Side-chain edits to a nanobody against a Cocleimonas CBS domain protein

A surface that mixes charges, exposed backbone and small nonpolar patches poses an awkward chemical problem. Each polar group that a binder covers loses water and needs a new partner, while each nonpolar side chain has to fit the space available. The site on this CBS domain protein from Cocleimonas was such a surface, and the binder was a nanobody of 112 residues. All structures and binding outcomes here were computed, with no affinity measurements behind them.

Target sequence: MKTINQILDVKGNQVYVTTPETCVIDAVKEMAKMKCGALIVLQESDIVGVITEQDFTRRVLLNDLDTNKTKVGEVMSSEVAVIEPQKTVSEGMAIMTDKRIRHLPVIDSNNDLIGIISIGDLVKEVIAEQETIIGQLEQYIHS

Starting nanobody sequence: EVQLVESGGGLVQAGGSLRLSCVASGISIENDDLAWYRQPPGNERDWVATIGLRNTFYADSVKGRFTVSRDNAKNTLYLQMNSLEPEDTATYYCWDKDDLIWGQGTLVTVSS

The two are predicted to dock like this:
């Protein structure tokens, strides 16, 4: 089973960040520009939360909050589970399932933010591994 | 039944203090993101304060005067309001941002 670091080697180490003081509309515009579903919220280099497109829909739009006045810090999720790069894909999926989250910031041994992974990233890897195993079994059957 | 119930509102003189409580039933607020909002008479609902697991954030209009806190053992969110001003007159609502549940509100009236 691949490690999180091996996923980042293929996906890239790009992490998109914002601040608690950023207006939510600007955060959503950044997500659209970067084609990502989440931003990591930093305050003085500390991870303080995650803001997602779902947070915007559920917390801002459905509650009629003013998109031009509402700040990321008002509506972000402060429960941030993280993962070390040496953990496996299975361990990442277990964390996401247990905590019902779709994104994990990746923190190295120096406590530095080096990437972010999504549930889609992990599922893609699981599917690719299963297809490889199926292909190997099919070769044995036809050999 | 899941609900949030605010209490502690009332009439207070300018410069005074109040402590609001928001008691949750049917859910646990432990590890939830929680907030206080207020609705001044005839106006829209304004953000007051947010409390997460590790951080608190305040609207500029209340910084230094209001303190949000929680007691997970009592399943209760608090708002300590000091140095109250007539502009703080509003109905105050608590909000559980994870379960998307609002309280019914408690009225605070600050007279000059």

Numbering runs sequentially along each chain and follows no antibody scheme. The nanobody's CDR3 met a helix of the target bearing Arg58, Arg59 and Asn63, while CDR1 and CDR2 lay against the target's Gly73 to Glu79 stretch, with CDR2 also reaching Pro20 and Val48. Every edit was made in the nanobody. Each variant was built on and compared with the reference, the best design so far, which at first was the starting sequence.

Leu53→Arg/Leu100→Gly came out about level with the reference in the prediction. In CDR2, Leu53 had rested against the target's Glu79 and hydrogen-bonded through its backbone to Ser78. Arginine lost that bond and formed a salt bridge with Glu79, but also came near the target's like-charged Lys99. In CDR3, glycine gave up the leucine's contact with the target's Arg58. Gains and losses may have cancelled, and neither edit was kept.

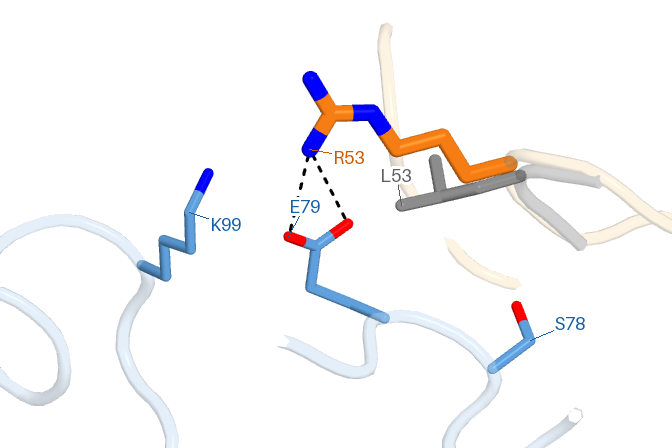
Leu53→Arg near the target's Ser78, Glu79 and Lys99, with the old side chain gray, the new one orange and target residues blue. Here and below, any dashes link polar atoms that lie close in one sampled model; the discussion ignores those that don't recur across predictions.

Gly52→Phe/Asn55→Leu was expected to reduce affinity sharply, and the complex could not be modelled reliably. Both positions lay in CDR2, where Gly52 had grazed the target's Ser78 and Asn55 had leaned on Val48. A ring in place of glycine could have crowded the interface, though the two edits could not be judged separately.

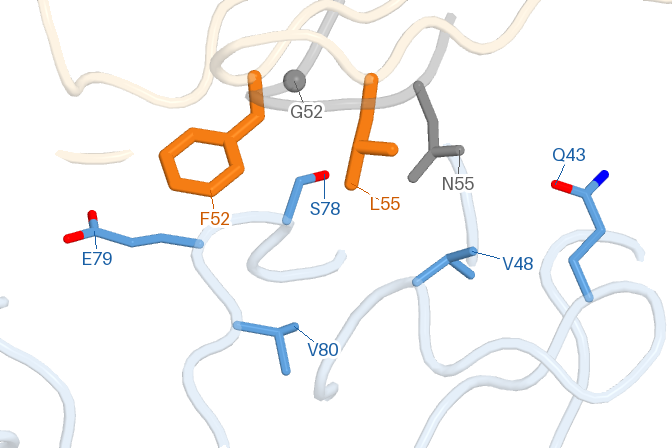
Gly52→Phe/Asn55→Leu with the target's Val48, Ser78 and Glu79.

Asp33→Thr fell far behind in the prediction and left no dependable binding pose. In CDR1, Asp33 had sat against the target's Ser77 and Ser78, hydrogen-bonding to both the backbone and the side chain of Ser78. Threonine is neutral and branches close to the backbone, so it probably could not reproduce the reach and bonding of the carboxylate.

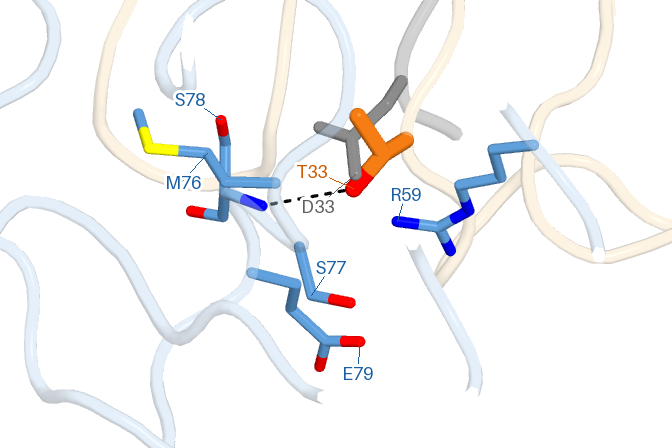
Asp33→Thr beside the target's Arg59, Ser77 and Ser78.

Thr50→Asn left predicted affinity essentially unchanged. This CDR2 threonine had only brushed the target's Gly73 and Glu74, whereas the longer amide hydrogen-bonded to the backbone of both. Salt bridges appeared elsewhere, including one from the nanobody's Asp33 to the target's Arg59, but its Tyr37 and Trp102 lost packing on the target's Leu65 and Asn63. The contacts seemed to have been traded, and the reference stayed.

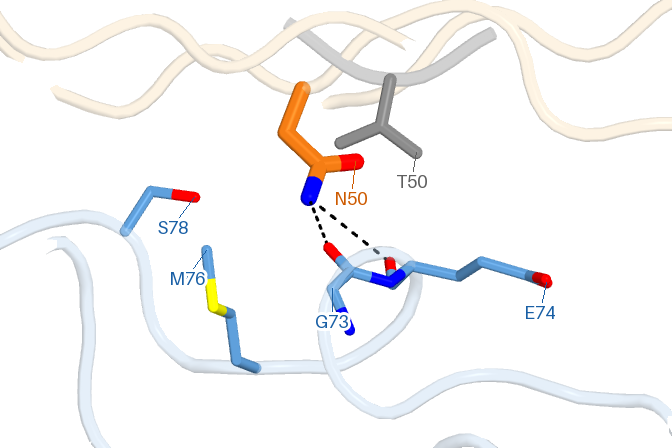
Thr50→Asn next to the target's Gly73 and Glu74.

Asp33→His/Trp95→Met came out far behind in the prediction, with no trustworthy pose. Histidine replaced the carboxylate that held the target's Ser78, and methionine replaced a broad CDR3 ring that had covered the target's Arg59, Asn63 and Leu65. Since changing Asp33 alone had already been so costly, this said little about methionine itself.

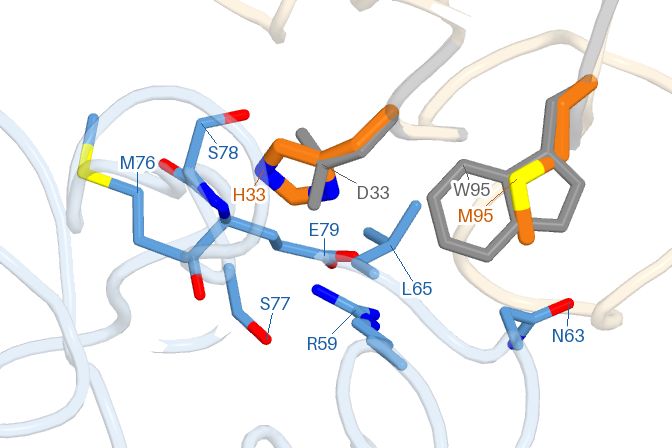
Asp33→His/Trp95→Met laid onto the reference pose, with the target's Arg59, Asn63, Leu65 and Ser78.

For Trp95→Ser/Lys97→Trp, a large loss of affinity was expected, and the binding arrangement became uncertain. Serine was too small to cover the surface that Trp95 had occupied. Nearby in CDR3, Lys97 had lain along the target's Arg59 and hydrogen-bonded to the backbone of Glu74 and Met76, a role a bulky ring was unlikely to fill. Either edit could have been responsible.

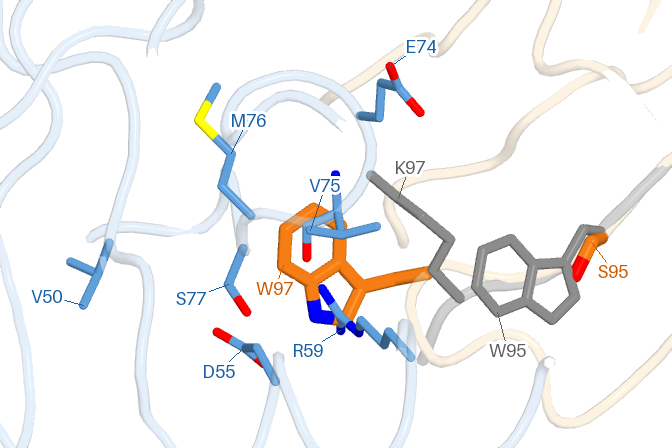
Trp95→Ser/Lys97→Trp laid onto the reference pose, with the target's Arg59, Glu74, Val75 and Met76.

Leu100→Asp came out ahead in the prediction and became the reference. The leucine had packed against the target's Arg58, while the aspartate hydrogen-bonded to Asn63 on the same helix. The nanobody's Leu53 also slipped away from the target's Glu79. A carboxylate plausibly suited this polar, arginine-bearing helix better than a hydrocarbon did, although it formed no salt bridge there.

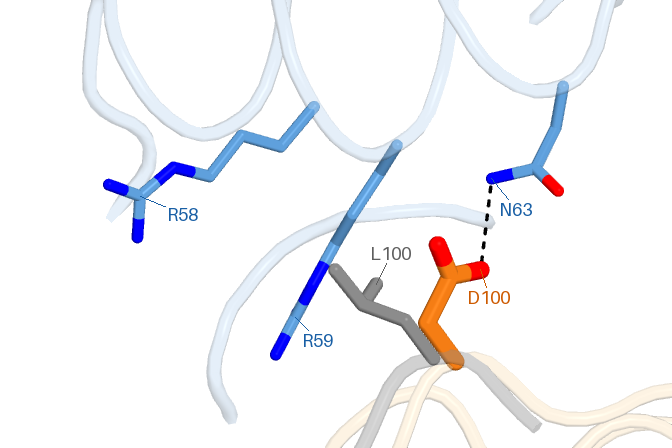
Leu100→Asp with the target's Arg58, Arg59 and Asn63.

Leu53→Tyr made little difference to predicted affinity and was set aside. In the new reference, Leu53 scarcely reached the target's Ser78. Tyrosine lay against Ser78 and Glu79 and restored the backbone hydrogen bond to Ser78. Meanwhile the nanobody's Asp33 paired with the target's Arg59, and its Lys97 lost the bond to the target's Met76, leaving no clear net gain.

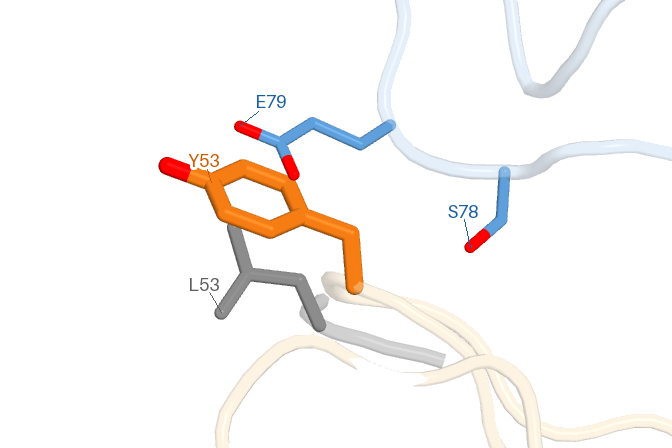
Leu53→Tyr against the target's Ser78 and Glu79.

Asn55→Ile also finished about even in the prediction. Asparagine now made only glancing contact with the target's Val48, and isoleucine settled on both Val48 and Met76. However, the nanobody's Phe57 moved off those same residues toward the target's Glu21 and Gly73. One nonpolar side chain had apparently taken over another's patch, and the edit was not retained.

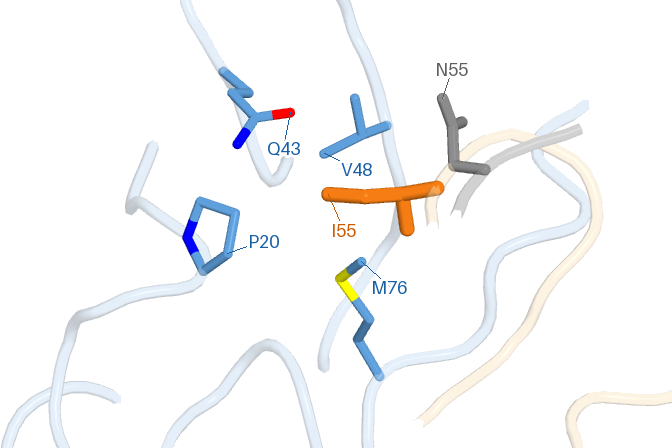
Asn55→Ile with the target's Pro20, Val48 and Met76.

Ser28→Thr was expected to leave affinity much as it was. Neither side chain at this CDR1 position kept up any contact with the target, so the extra methyl group had little to act on. The nanobody's Leu53 regained its packing on the target's Glu79, but the reference stood.

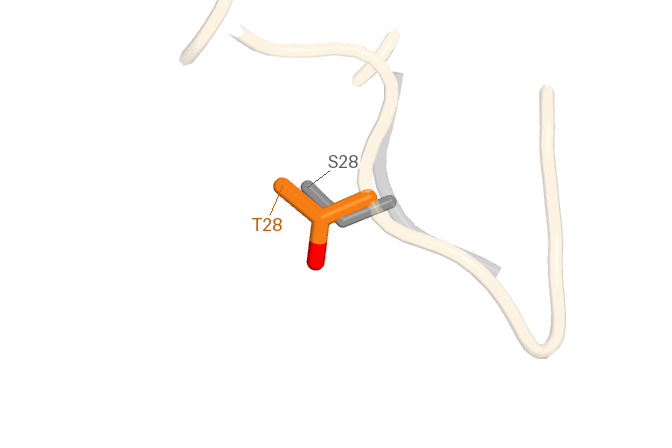
Ser28→Thr, with no target residue near enough to be drawn.

Lys97→Leu was expected to reduce affinity greatly, and no reliable pose emerged. The lysine had carried its positive charge close to the target's Arg59, which might look like a flaw worth removing. Yet it also donated hydrogen bonds to the target's backbone at Glu74 and Met76, which a leucine side chain cannot do. In this reference, those bonds seemed to matter more than the repulsion.

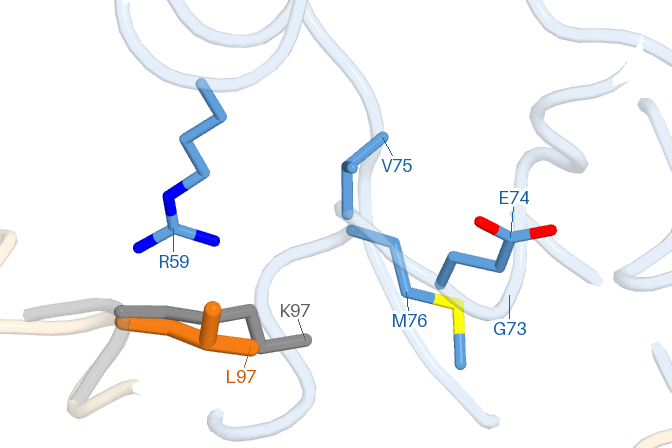
Lys97→Leu laid onto the reference pose, with the target's Arg59, Glu74, Val75 and Met76.

Glu30→Gly/Asn55→Phe/Lys97→Leu/Asp98→Asn ended far behind in the prediction, again without a credible pose. Glu30 in CDR1 had no lasting target contact, and Asn55 had only skimmed the target's Val48. The CDR3 edits removed the lysine's bonds to the target backbone and Asp98's salt bridge with the target's Arg59. Leucine at 97 could have accounted for the result alone, and the other edits did not make up for it.

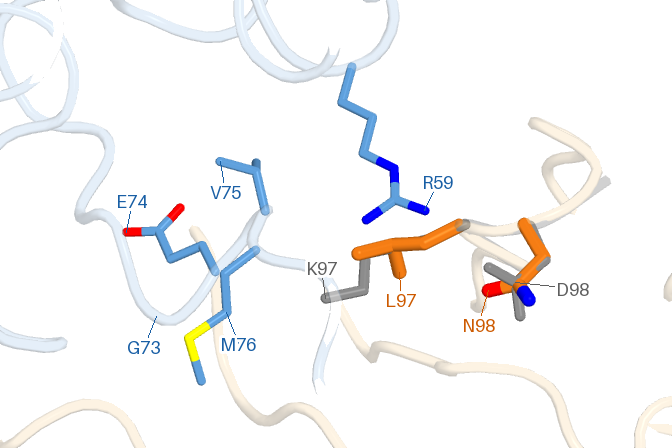
Lys97→Leu and Asp98→Asn laid onto the reference pose, with the target's Arg59, Glu74 and Met76.

With Lys97→Val, the design came out far behind in the prediction and could not be placed on the target with confidence. Valine is shorter than leucine and equally unable to bond to the backbone of the target's Glu74 and Met76. The result again suggested that this reference relied on the lysine's polar tip.

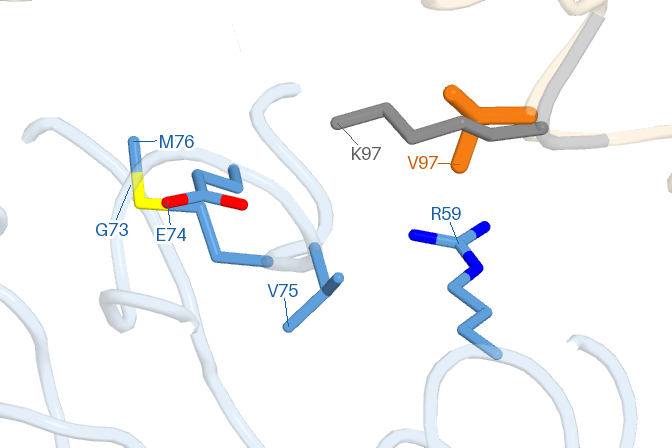
Lys97→Val laid onto the reference pose, with the target's Arg59, Glu74, Val75 and Met76.

Phe57→Met neither enhanced nor reduced predicted affinity appreciably, and it was not adopted. The CDR2 ring had covered the target's Pro20, Val48 and Met76. The flexible methionine kept Pro20 and reached Gly73 in place of the other two. This position evidently did not require an aromatic ring.

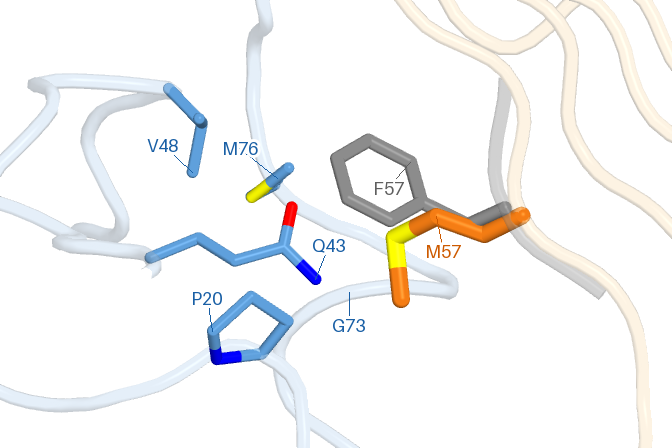
Phe57→Met among the target's Pro20, Val48, Gly73 and Met76.

Gly52→Asp came out behind in the prediction. Aspartate pressed against the target's Ser78, which glycine had only grazed, but gained no hydrogen bond or salt bridge. The nanobody's Phe57 lost the target's Val48, while its Trp102 picked up Leu65. An unpartnered charge in a tight space was a plausible cost, and glycine stayed.

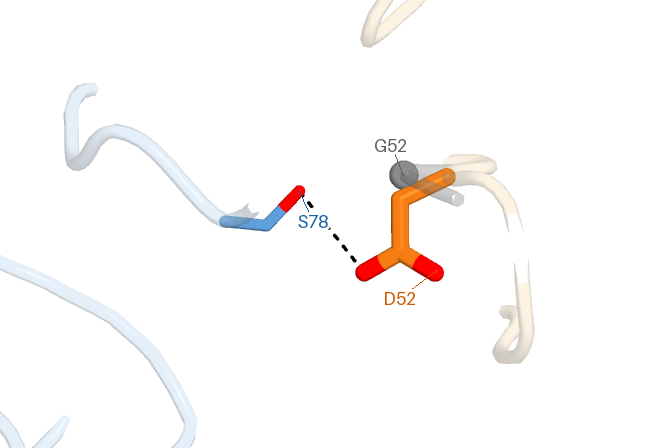
Gly52→Asp beside the target's Ser78.

Phe57→Arg/Lys97→Leu was expected to enhance affinity, and it became the reference. Arg57 lay against the target's Pro20 and Gly73 and formed a salt bridge with Glu21. Leu97 gave up the lysine's bonds to the target's Glu74 and Met76, but packed on Arg59 and Val75 and hydrogen-bonded to Arg59 through its own backbone. The nanobody's Thr50 now bonded to the target's Glu74 backbone, and its Asp33 paired with Arg59, although its Tyr37 lost a bond to Glu74.

The same leucine had been very costly alone, so its effect depended on position 57. Perhaps the new salt bridge secured the pose well enough for the lysine to be spared, letting leucine relieve the repulsion with the target's Arg59. Arg57 was never tried alone, so the gain belonged to the pair.

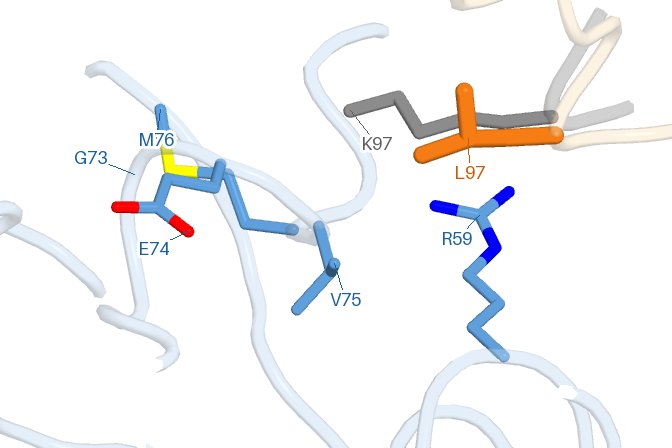
Lys97→Leu with the target's Arg59, Glu74, Val75 and Met76.

Asp33→Tyr/Gly52→Thr/Leu53→Ile/Asp98→Glu dropped far behind in the prediction, with no convincing pose. Tyrosine removed the carboxylate that engaged the target's Ser78 and Arg59. Branched side chains arrived at 52 and 53, both beside the target's Ser78, and glutamate lengthened an acid already paired with Arg59. Earlier results made positions 33 and 52 the likeliest causes, though neither was isolated here.

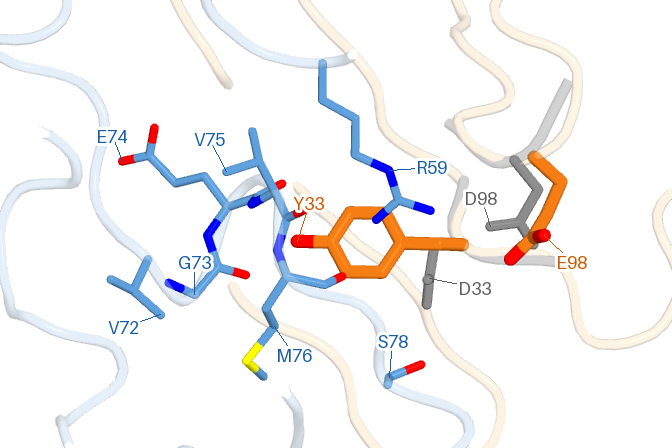
Asp33→Tyr and Asp98→Glu laid onto the reference pose, with the target's Arg59, Met76 and Ser78.

Thr50→Asn/Leu53→Tyr/Asp98→Asn/Asp99→Asn came out ahead in the prediction, and all four edits were kept. Asn50 retained the threonine's contacts with the target's Glu74 and added a hydrogen bond to the Gly73 backbone. Tyr53 kept the backbone bond to the target's Ser78 and added packing on Ser78 and Glu79. In CDR3, Asn98 gave up the salt bridge and only brushed the target's Arg59, while position 99 stayed clear of the target. The nanobody's Asp33 also lost its pairing with Arg59.

The fuller fit along the target's Gly73 to Glu79 stretch may have outweighed the lost salt bridges. However, Asn50 and Tyr53 had each been neutral in earlier references, so no single edit could take the credit.

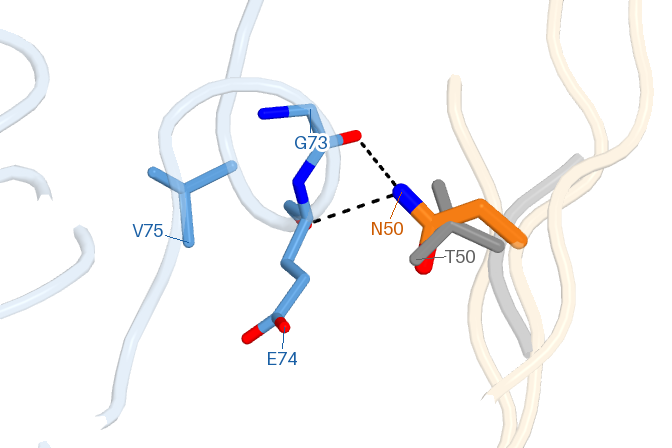
Thr50→Asn with the target's Gly73, Glu74 and Val75.

That variant was the best overall, coming out far ahead of the starting design in the prediction, with a confidently modelled interface. It carried Thr50→Asn/Leu53→Tyr/Phe57→Arg/Lys97→Leu/Asp98→Asn/Asp99→Asn/Leu100→Asp.

Final nanobody sequence: EVQLVESGGGLVQAGGSLRLSCVASGISIENDDLAWYRQPPGNERDWVANIGYRNTRYADSVKGRFTVSRDNAKNTLYLQMNSLEPEDTATYYCWDLNNDIWGQGTLVTVSS

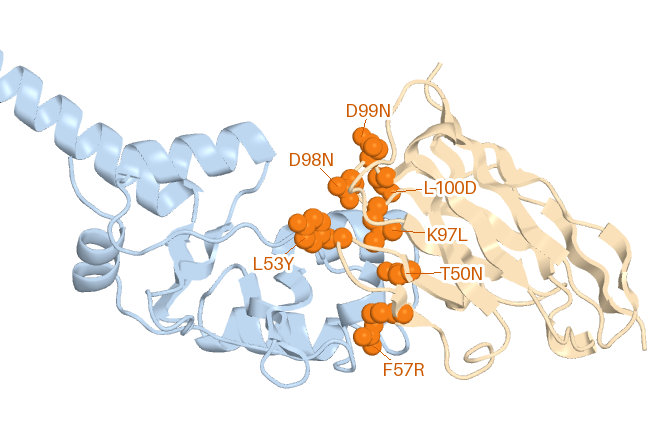
The whole final complex, with the target pale blue, the nanobody pale orange and side chains that differ from the start as orange spheres.

Against this target, the predictions favored short polar side chains that satisfied its backbone and neutral polar groups: Asp33 at the target's Ser78, Asn50 at Gly73 and Glu74, and Asp100 at Asn63. They favored Arg57, reaching the target's Glu21, together with Leu97 on Arg59 and Val75. Without that arginine, position 97 did best as lysine. Aromatic side chains supplied much of the packing, with Trp95 on the target's Arg59, Leu65 and Val75, Tyr53 on Ser78 and Glu79, and the framework's Tyr37, Trp47 and Trp102 on Leu65, Glu74 and Asn63 respectively.

The predictions argued against replacing Asp33, adding a side chain at Gly52, or making position 97 nonpolar on its own. Shrinking Trp95 also looked risky, though it was only tried alongside other edits. Extra nonpolar contact at position 55 brought no expected gain, and salt bridges to the target's Arg59 were dispensable in the final combination.